Client: Which surface of the target does this binder cover?

Consultant: It covers a mostly helical face of protein unc-13 homolog isoform X1 from oil palm (Elaeis guineensis var. tenera), where hydrophobic side chains lie among acidic and other polar ones. The structures and effects we discuss all come from a structure prediction model, with no binding measurements behind them.

Client: The target sequence, possibly one domain of the protein, is: MQKMEQADSSRRSSKNQSTPTPVLAILAKDIGDLASKEKALFSPILKKWHPLAAGIAVATLHSCYGNELKQFISGVTELTPDTVQVLKAADKLEKALVHIAVEDSVDSDDGGKSLIREMPPYEAESAIANLVKTWIKTRVDRLKESFDRNLQQEEGSYCTIRCICDCFYN

The starting minibinder, 68 residues long, is: MSERERERKKEKLEEDMRQYFIVEDKLKEYNERTRNSSASPSEREEHIALLRRFVQLYFSIAEGIRSL

Here is the predicted structure of the unmutated complex.
């Protein structure tokens, strides 16, 4: 029964919204909390266990979160508050993880170049821009088609044009 | 701290370290498997749960080392 609701409300855009806060935003916060504590509290301890423990850990987390984010982005068809929340959280996380990897790599011989190379940017800002661009294009095309149809039909309905203009400006 | 408590903490730390590398390997295997193909919803939930466990193990190892 709930699957049919999912099909009916696909234009409602909240298909990945079975929870109040998106899972990927929660996950980004949890990993970001690790990054904050690791930099301040744990990195000096763990270097005795593993010389690049923090750097390797954040590179692994970056890669795994990025994989889930990429799949999330590929399934997004419109810009929603939840989608924006996820993409903003992802951008903040990416910067925090790269910062830790750079700081942890200061003592390594290669300066951490191999580790940082495995942490390409998430492109969350680019994803937002593309969604906004697509949204604008779709609405412009819709309005253009409506105007073209009415102008080509010399008997265009003024009532139809008035309803569209009222909805657009209100 | 008693010697028995210290031994329990060492055993927990060793188990946490073992699990950490097992979970790390599973995370890397998932990324390789899904590089060119999408994962099912249940596979994605399991992957997210593994990620959270990886974070928890990392904290637990750091605390274990500090407390010894």

The first step combines M17K in helix 1 with V55M and Y58H in helix 2. What happens?

Consultant: The predicted effect is positive, and this becomes the best design so far. Met55 keeps valine's contacts with target Leu34 and Leu61 and also reaches Asp30 and Ile31. His58 stays against target Ala57 but gives up tyrosine's contacts with Leu34, Leu46 and Glu38, including the Glu38 hydrogen bond. Lys17 lies on target Trp49, as methionine does. The longer side chain at 55 may fill the surface better, but no edit is isolated.

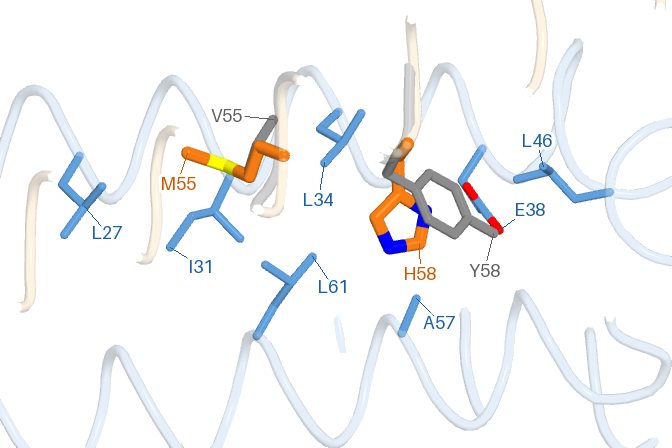
Y58H and V55M near target Ile31, Leu34, Glu38 and Ala57, with old side chains gray, new ones orange and target residues blue. Throughout, dashed lines are the polar contacts of just the one model drawn; a bond that most other predictions lack is treated as absent in the text.

Client: What about F21Y, F54E and R66F?

Consultant: That scores far below the best design so far, and the binder cannot be placed reliably. Beforehand, Phe21 meets target Trp49 and His50, Phe54 meets Thr60 and Leu61, and Arg66 meets Ile45. Putting a charge into the largely nonpolar contact at 54 is a plausible cause, though the other edits may contribute.

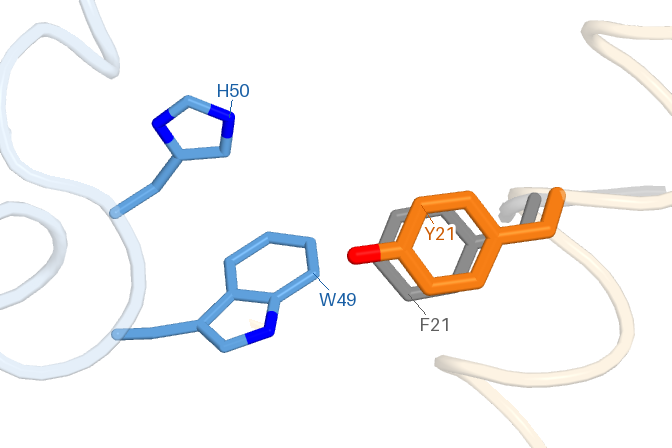
F21Y beside target Trp49 and His50.

Client: And H47F alone, in helix 2?

Consultant: Its predicted effect is negative. His47 rests against target Cys64 and Glu68 and hydrogen-bonds to the latter. Phenylalanine touches target Cys64 and Leu27 but cannot make that bond, which suggests that a polar ring suits this spot.

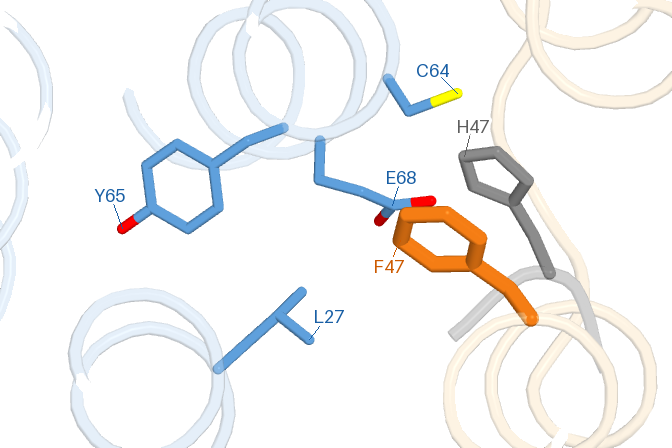
H47F among target Leu27, Cys64 and Glu68.

Client: How does R52I, further along that helix, fare?

Consultant: It scores below the best design so far. Arg52 lies against target Leu27 and forms a salt bridge with Asp30, whereas isoleucine makes no consistent contact. It probably lacks both the reach and the polarity for this site.

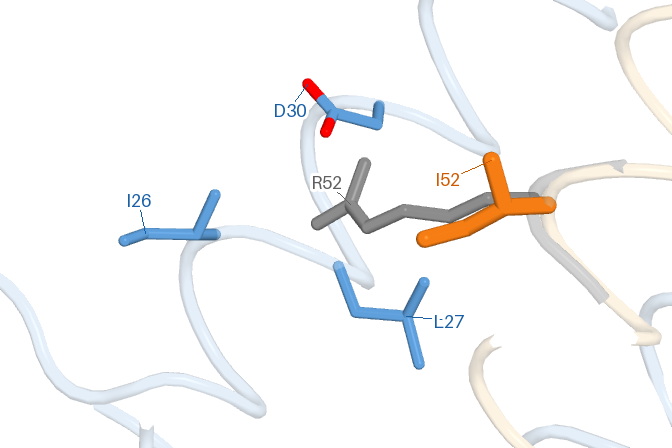
R52I near target Ile26, Leu27 and Asp30.

Client: What does L27I do in the binder's first helix?

Consultant: The predicted effect is strongly negative. Binder Leu27 touches target Cys64; isoleucine keeps that contact and adds Thr60, while binder Tyr30 loses its hydrogen bonds to target Glu68 and Gln71. The local contacts hardly explain so large a drop. Isoleucine branches next to the backbone, which may disturb how the helix sits.

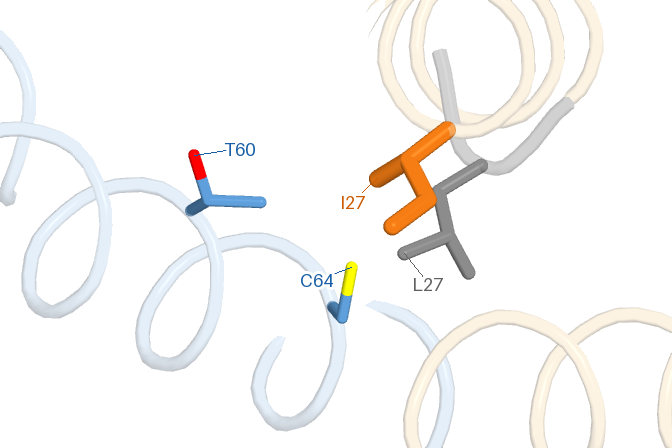
Binder edit L27I beside target Thr60 and Cys64.

Client: And R52M?

Consultant: This scores below the best design so far. Methionine is long and flexible, yet it holds neither target Leu27 nor Asp30. As with isoleucine, the inference is that position 52 benefits from a polar group able to reach the aspartate.

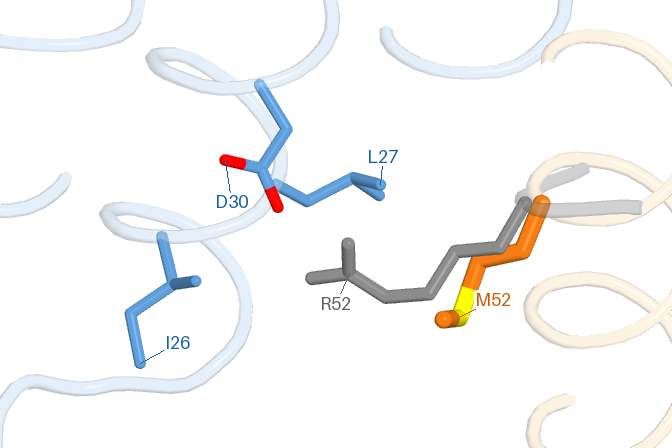
R52M near target Ile26, Leu27 and Asp30.

Client: The next step combines K17E, L27Y, R44V and H58S. What is the result?

Consultant: A large negative effect is predicted, with no dependable placement of the binder. The replaced Lys17, Leu27 and His58 touch target Trp49, Cys64 and Ala57, respectively. Arg44 lies against target Gln71 and holds Glu68 through a salt bridge and a hydrogen bond to its backbone. Valine's side chain can form neither bond, but the blame cannot be divided among these edits.

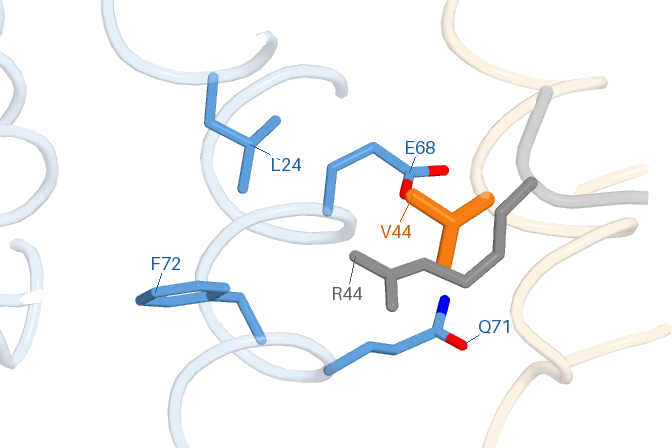
R44V, laid onto the earlier design's pose, near target Glu68, Gln71 and Phe72.

Client: What about L27V in the binder?

Consultant: It scores far below the best design so far. Valine touches target Thr60 and Cys64, as isoleucine does. Elsewhere, binder Tyr30 and Arg44 lose contact with target Gln71, and Ile48 with Glu68. Both valine and isoleucine branch at the beta carbon and favor helices less than leucine, which may matter more than the added Thr60 contact.

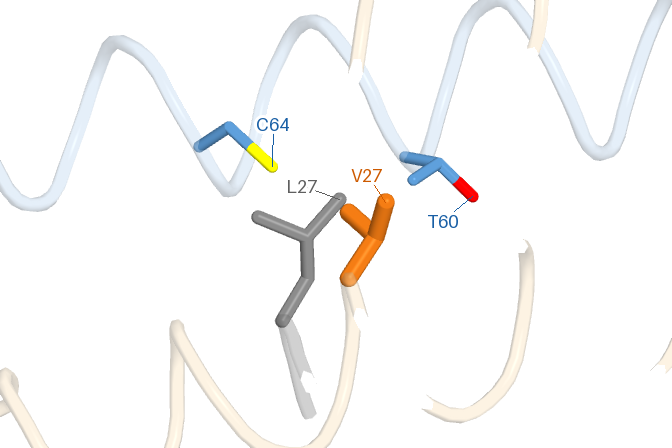
Binder edit L27V beside target Thr60 and Cys64.

Client: And A39I in the loop, with L51F, R52S and I61K in helix 2?

Consultant: The predicted effect is strongly negative, and the binder's position becomes uncertain. Before the edits, Ala39's backbone hydrogen-bonds to target Gln71, Leu51 touches Cys64, Arg52 pairs with Asp30, and Ile61 sits against Leu46 and Trp49. Extra bulk, a missing salt bridge and a charge on a hydrophobic patch could each contribute.

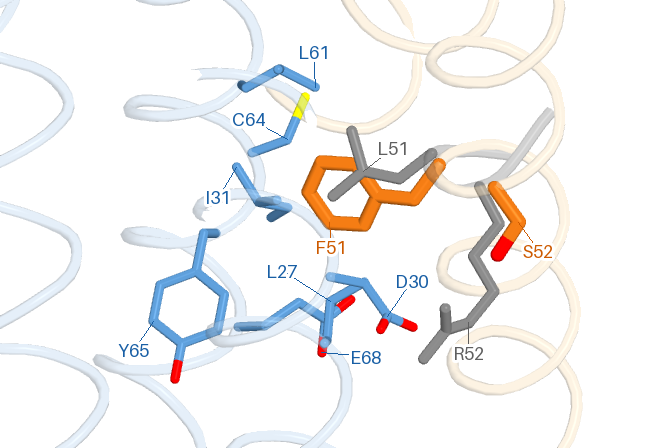
L51F and R52S near target Leu27, Asp30 and Cys64.

Client: How does E24R in helix 1 turn out?

Consultant: It scores above the best design so far and is carried forward. Both side chains only graze target Ile56 and Thr60, so direct contacts do not explain the gain. Binder His58 picks up target Leu46, while Tyr30 loses its bond to Gln71, which suggests that bond is dispensable. The charge reversal may suit a face bearing several acidic residues.

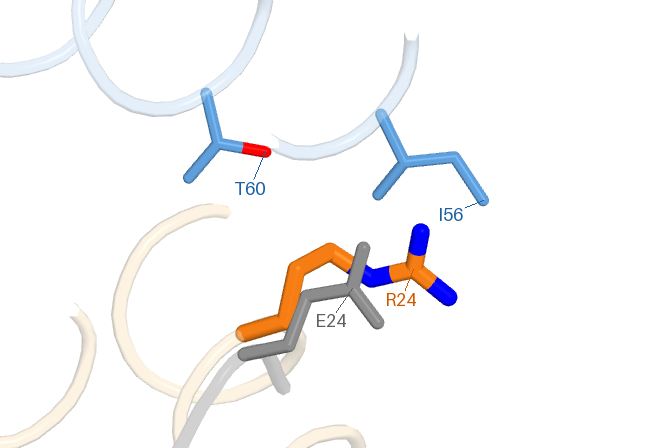
E24R near target Ile56 and Thr60.

Client: What does S38P do in the loop?

Consultant: The predicted effect is neutral, so the best design so far stays as it is. Serine and proline alike only brush target Gln71, and the loop seems to tolerate the stiffer residue.

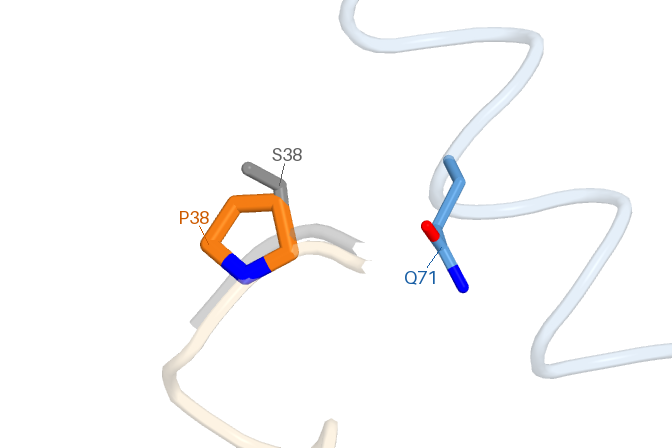
S38P near target Gln71.

Client: Suppose S38P comes with L51I, R52Y and F59A in helix 2?

Consultant: Together they have a positive predicted effect, and all are kept. Tyr52 lies against target Leu27 and Asp30 and hydrogen-bonds to the aspartate, replacing arginine's salt bridge. Ile51 retains target Leu27 and Cys64, Ala59 still touches Phe42, and Pro38 stays peripheral. Tyrosine fits the idea of a long side chain with a polar tip at 52, although the credit belongs to the group.

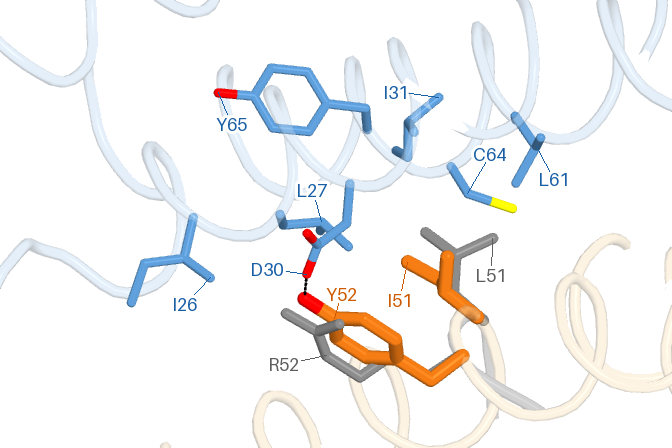
L51I and R52Y among target Leu27, Asp30, Ile31 and Cys64.

Client: What about K17M, M55V and H58K?

Consultant: This step scores far below the best design so far. Met17 keeps target Trp49, but Val55 loses Asp30 and Ile31. His58, which by now hydrogen-bonds to target Glu38 and touches Leu34, Leu46 and Ala57, gives way to a lysine that forms a salt bridge with Glu38 but leaves Leu34. Binder Ala59 and Ile61 also lose target Phe42 and Leu46, respectively. The new charge pair apparently cannot make up for the lost packing.

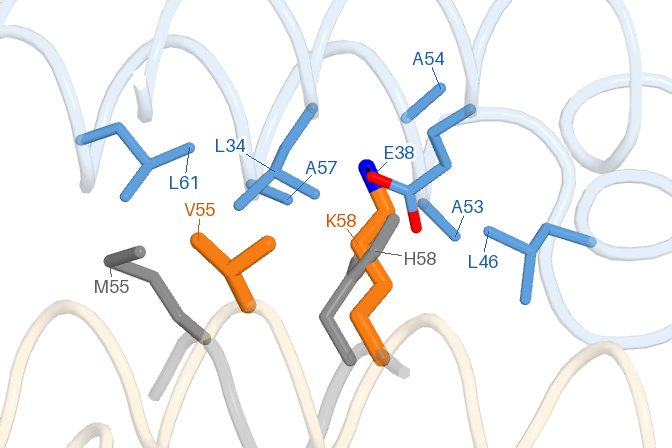
H58K and M55V near target Leu34, Glu38, Leu46 and Leu61.

Client: And R44K, I48T, I61R and A62S, all in helix 2?

Consultant: Their predicted effect is negative. Lys44 keeps target Gln71 but lets go of Glu68, as does Thr48. Arg61 trades packing against target Leu46 and Trp49 for a hydrogen bond to His50, while Ser62 keeps Phe42 and Leu46 and adds a bond to Glu38. Binder Lys17, Tyr20 and Phe21 all lose target Trp49. The losses around Trp49 and Glu68 probably outweigh the new bonds.

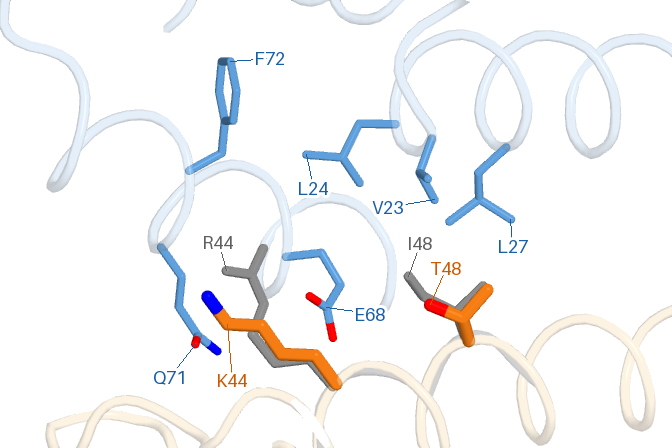
R44K and I48T near target Leu27, Glu68 and Gln71.

Client: How do Y20F, L27R, A62G and I65V fare?

Consultant: They score below the best design so far. Phe20 keeps target Trp49 and adds Ile56 and Ala57, and Arg27 keeps Cys64 while hydrogen-bonding to Ser63. However, Gly62 scarcely reaches target Phe42 and Leu46, and Val65 retains Ile45 but loses Trp49. Smaller side chains at the end of helix 2, along with glycine's flexibility, may cost more than helix 1 gains.

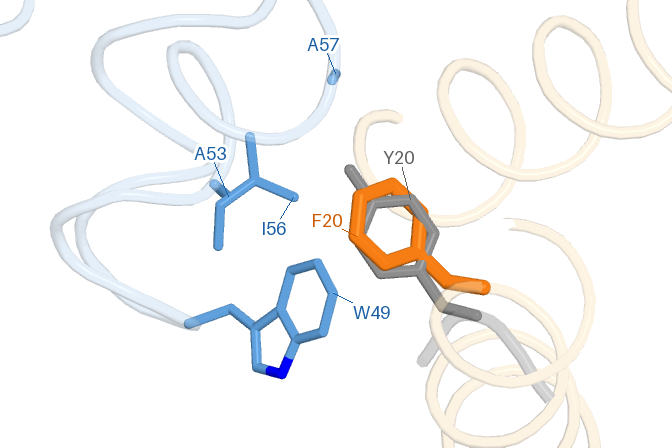
Y20F near target Trp49, Ile56 and Ala57.

Client: What does A59K do?

Consultant: It scores about level with the best design so far and is not kept. Lysine touches target Phe42, as alanine does, and adds Leu34, while binder Ile65 loses target Trp49. Position 59 appears to accept quite different side chains.

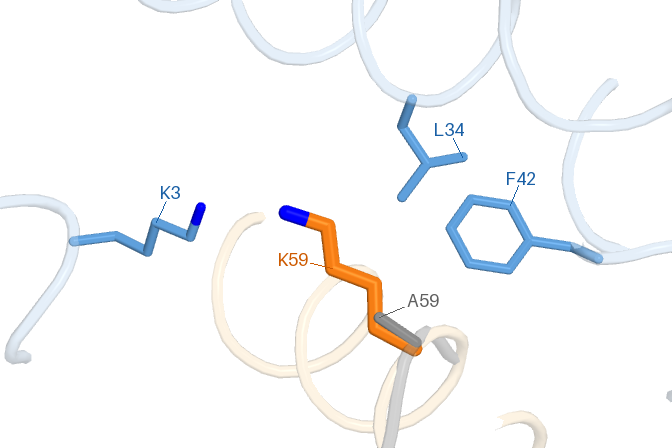
A59K near target Leu34 and Phe42.

Client: Which design is best overall?

Consultant: The one from step 12, which scores far above the start and has a confidently predicted interface. It carries M17K, E24R, S38P, L51I, R52Y, V55M, Y58H and F59A.

Its sequence is: MSERERERKKEKLEEDKRQYFIVRDKLKEYNERTRNSPASPSEREEHIALIYRFMQLHASIAEGIRSL

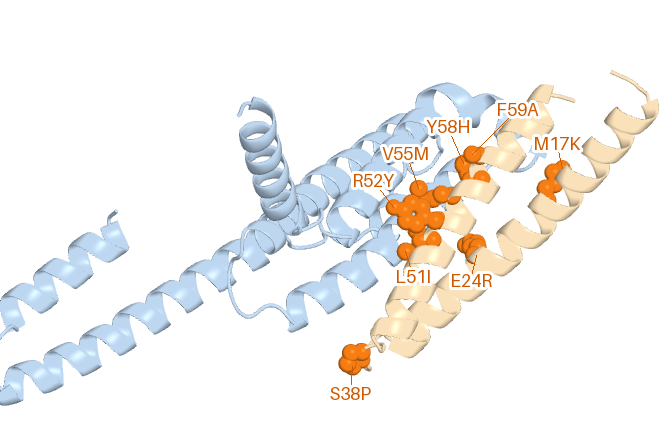
The whole final complex, with the target pale blue, the binder pale orange and side chains that differ from the start as orange spheres.

Client: So what does this target want from a binder?

Consultant: The predictions favor a hydrophobic stripe along helix 2. Binder Ile51, Phe54 and a long Met55 cover target Leu27, Ile31, Leu34, Leu61 and Cys64, while binder Ile61, Ala62 and Ile65 cover target Phe42, Ile45, Leu46 and Trp49. From helix 1, Lys17 and aromatic residues at 20 and 21 also meet Trp49, and leucine at 27 meets Cys64.

They also favor polar partners for the target's acids: binder Arg44 and His47 for Glu68, tyrosine or arginine at 52 for Asp30, and His58 for Glu38. Arginine is preferred to glutamate at binder position 24, while 38 and 59 look tolerant.

In the binder, the predictions argue against beta-branched residues at 27, phenylalanine at 47 and purely nonpolar side chains at 52. Less certainly, because those edits come in groups, they argue against charges at 54 and 61 and shorter side chains at 44, 55, 62 and 65.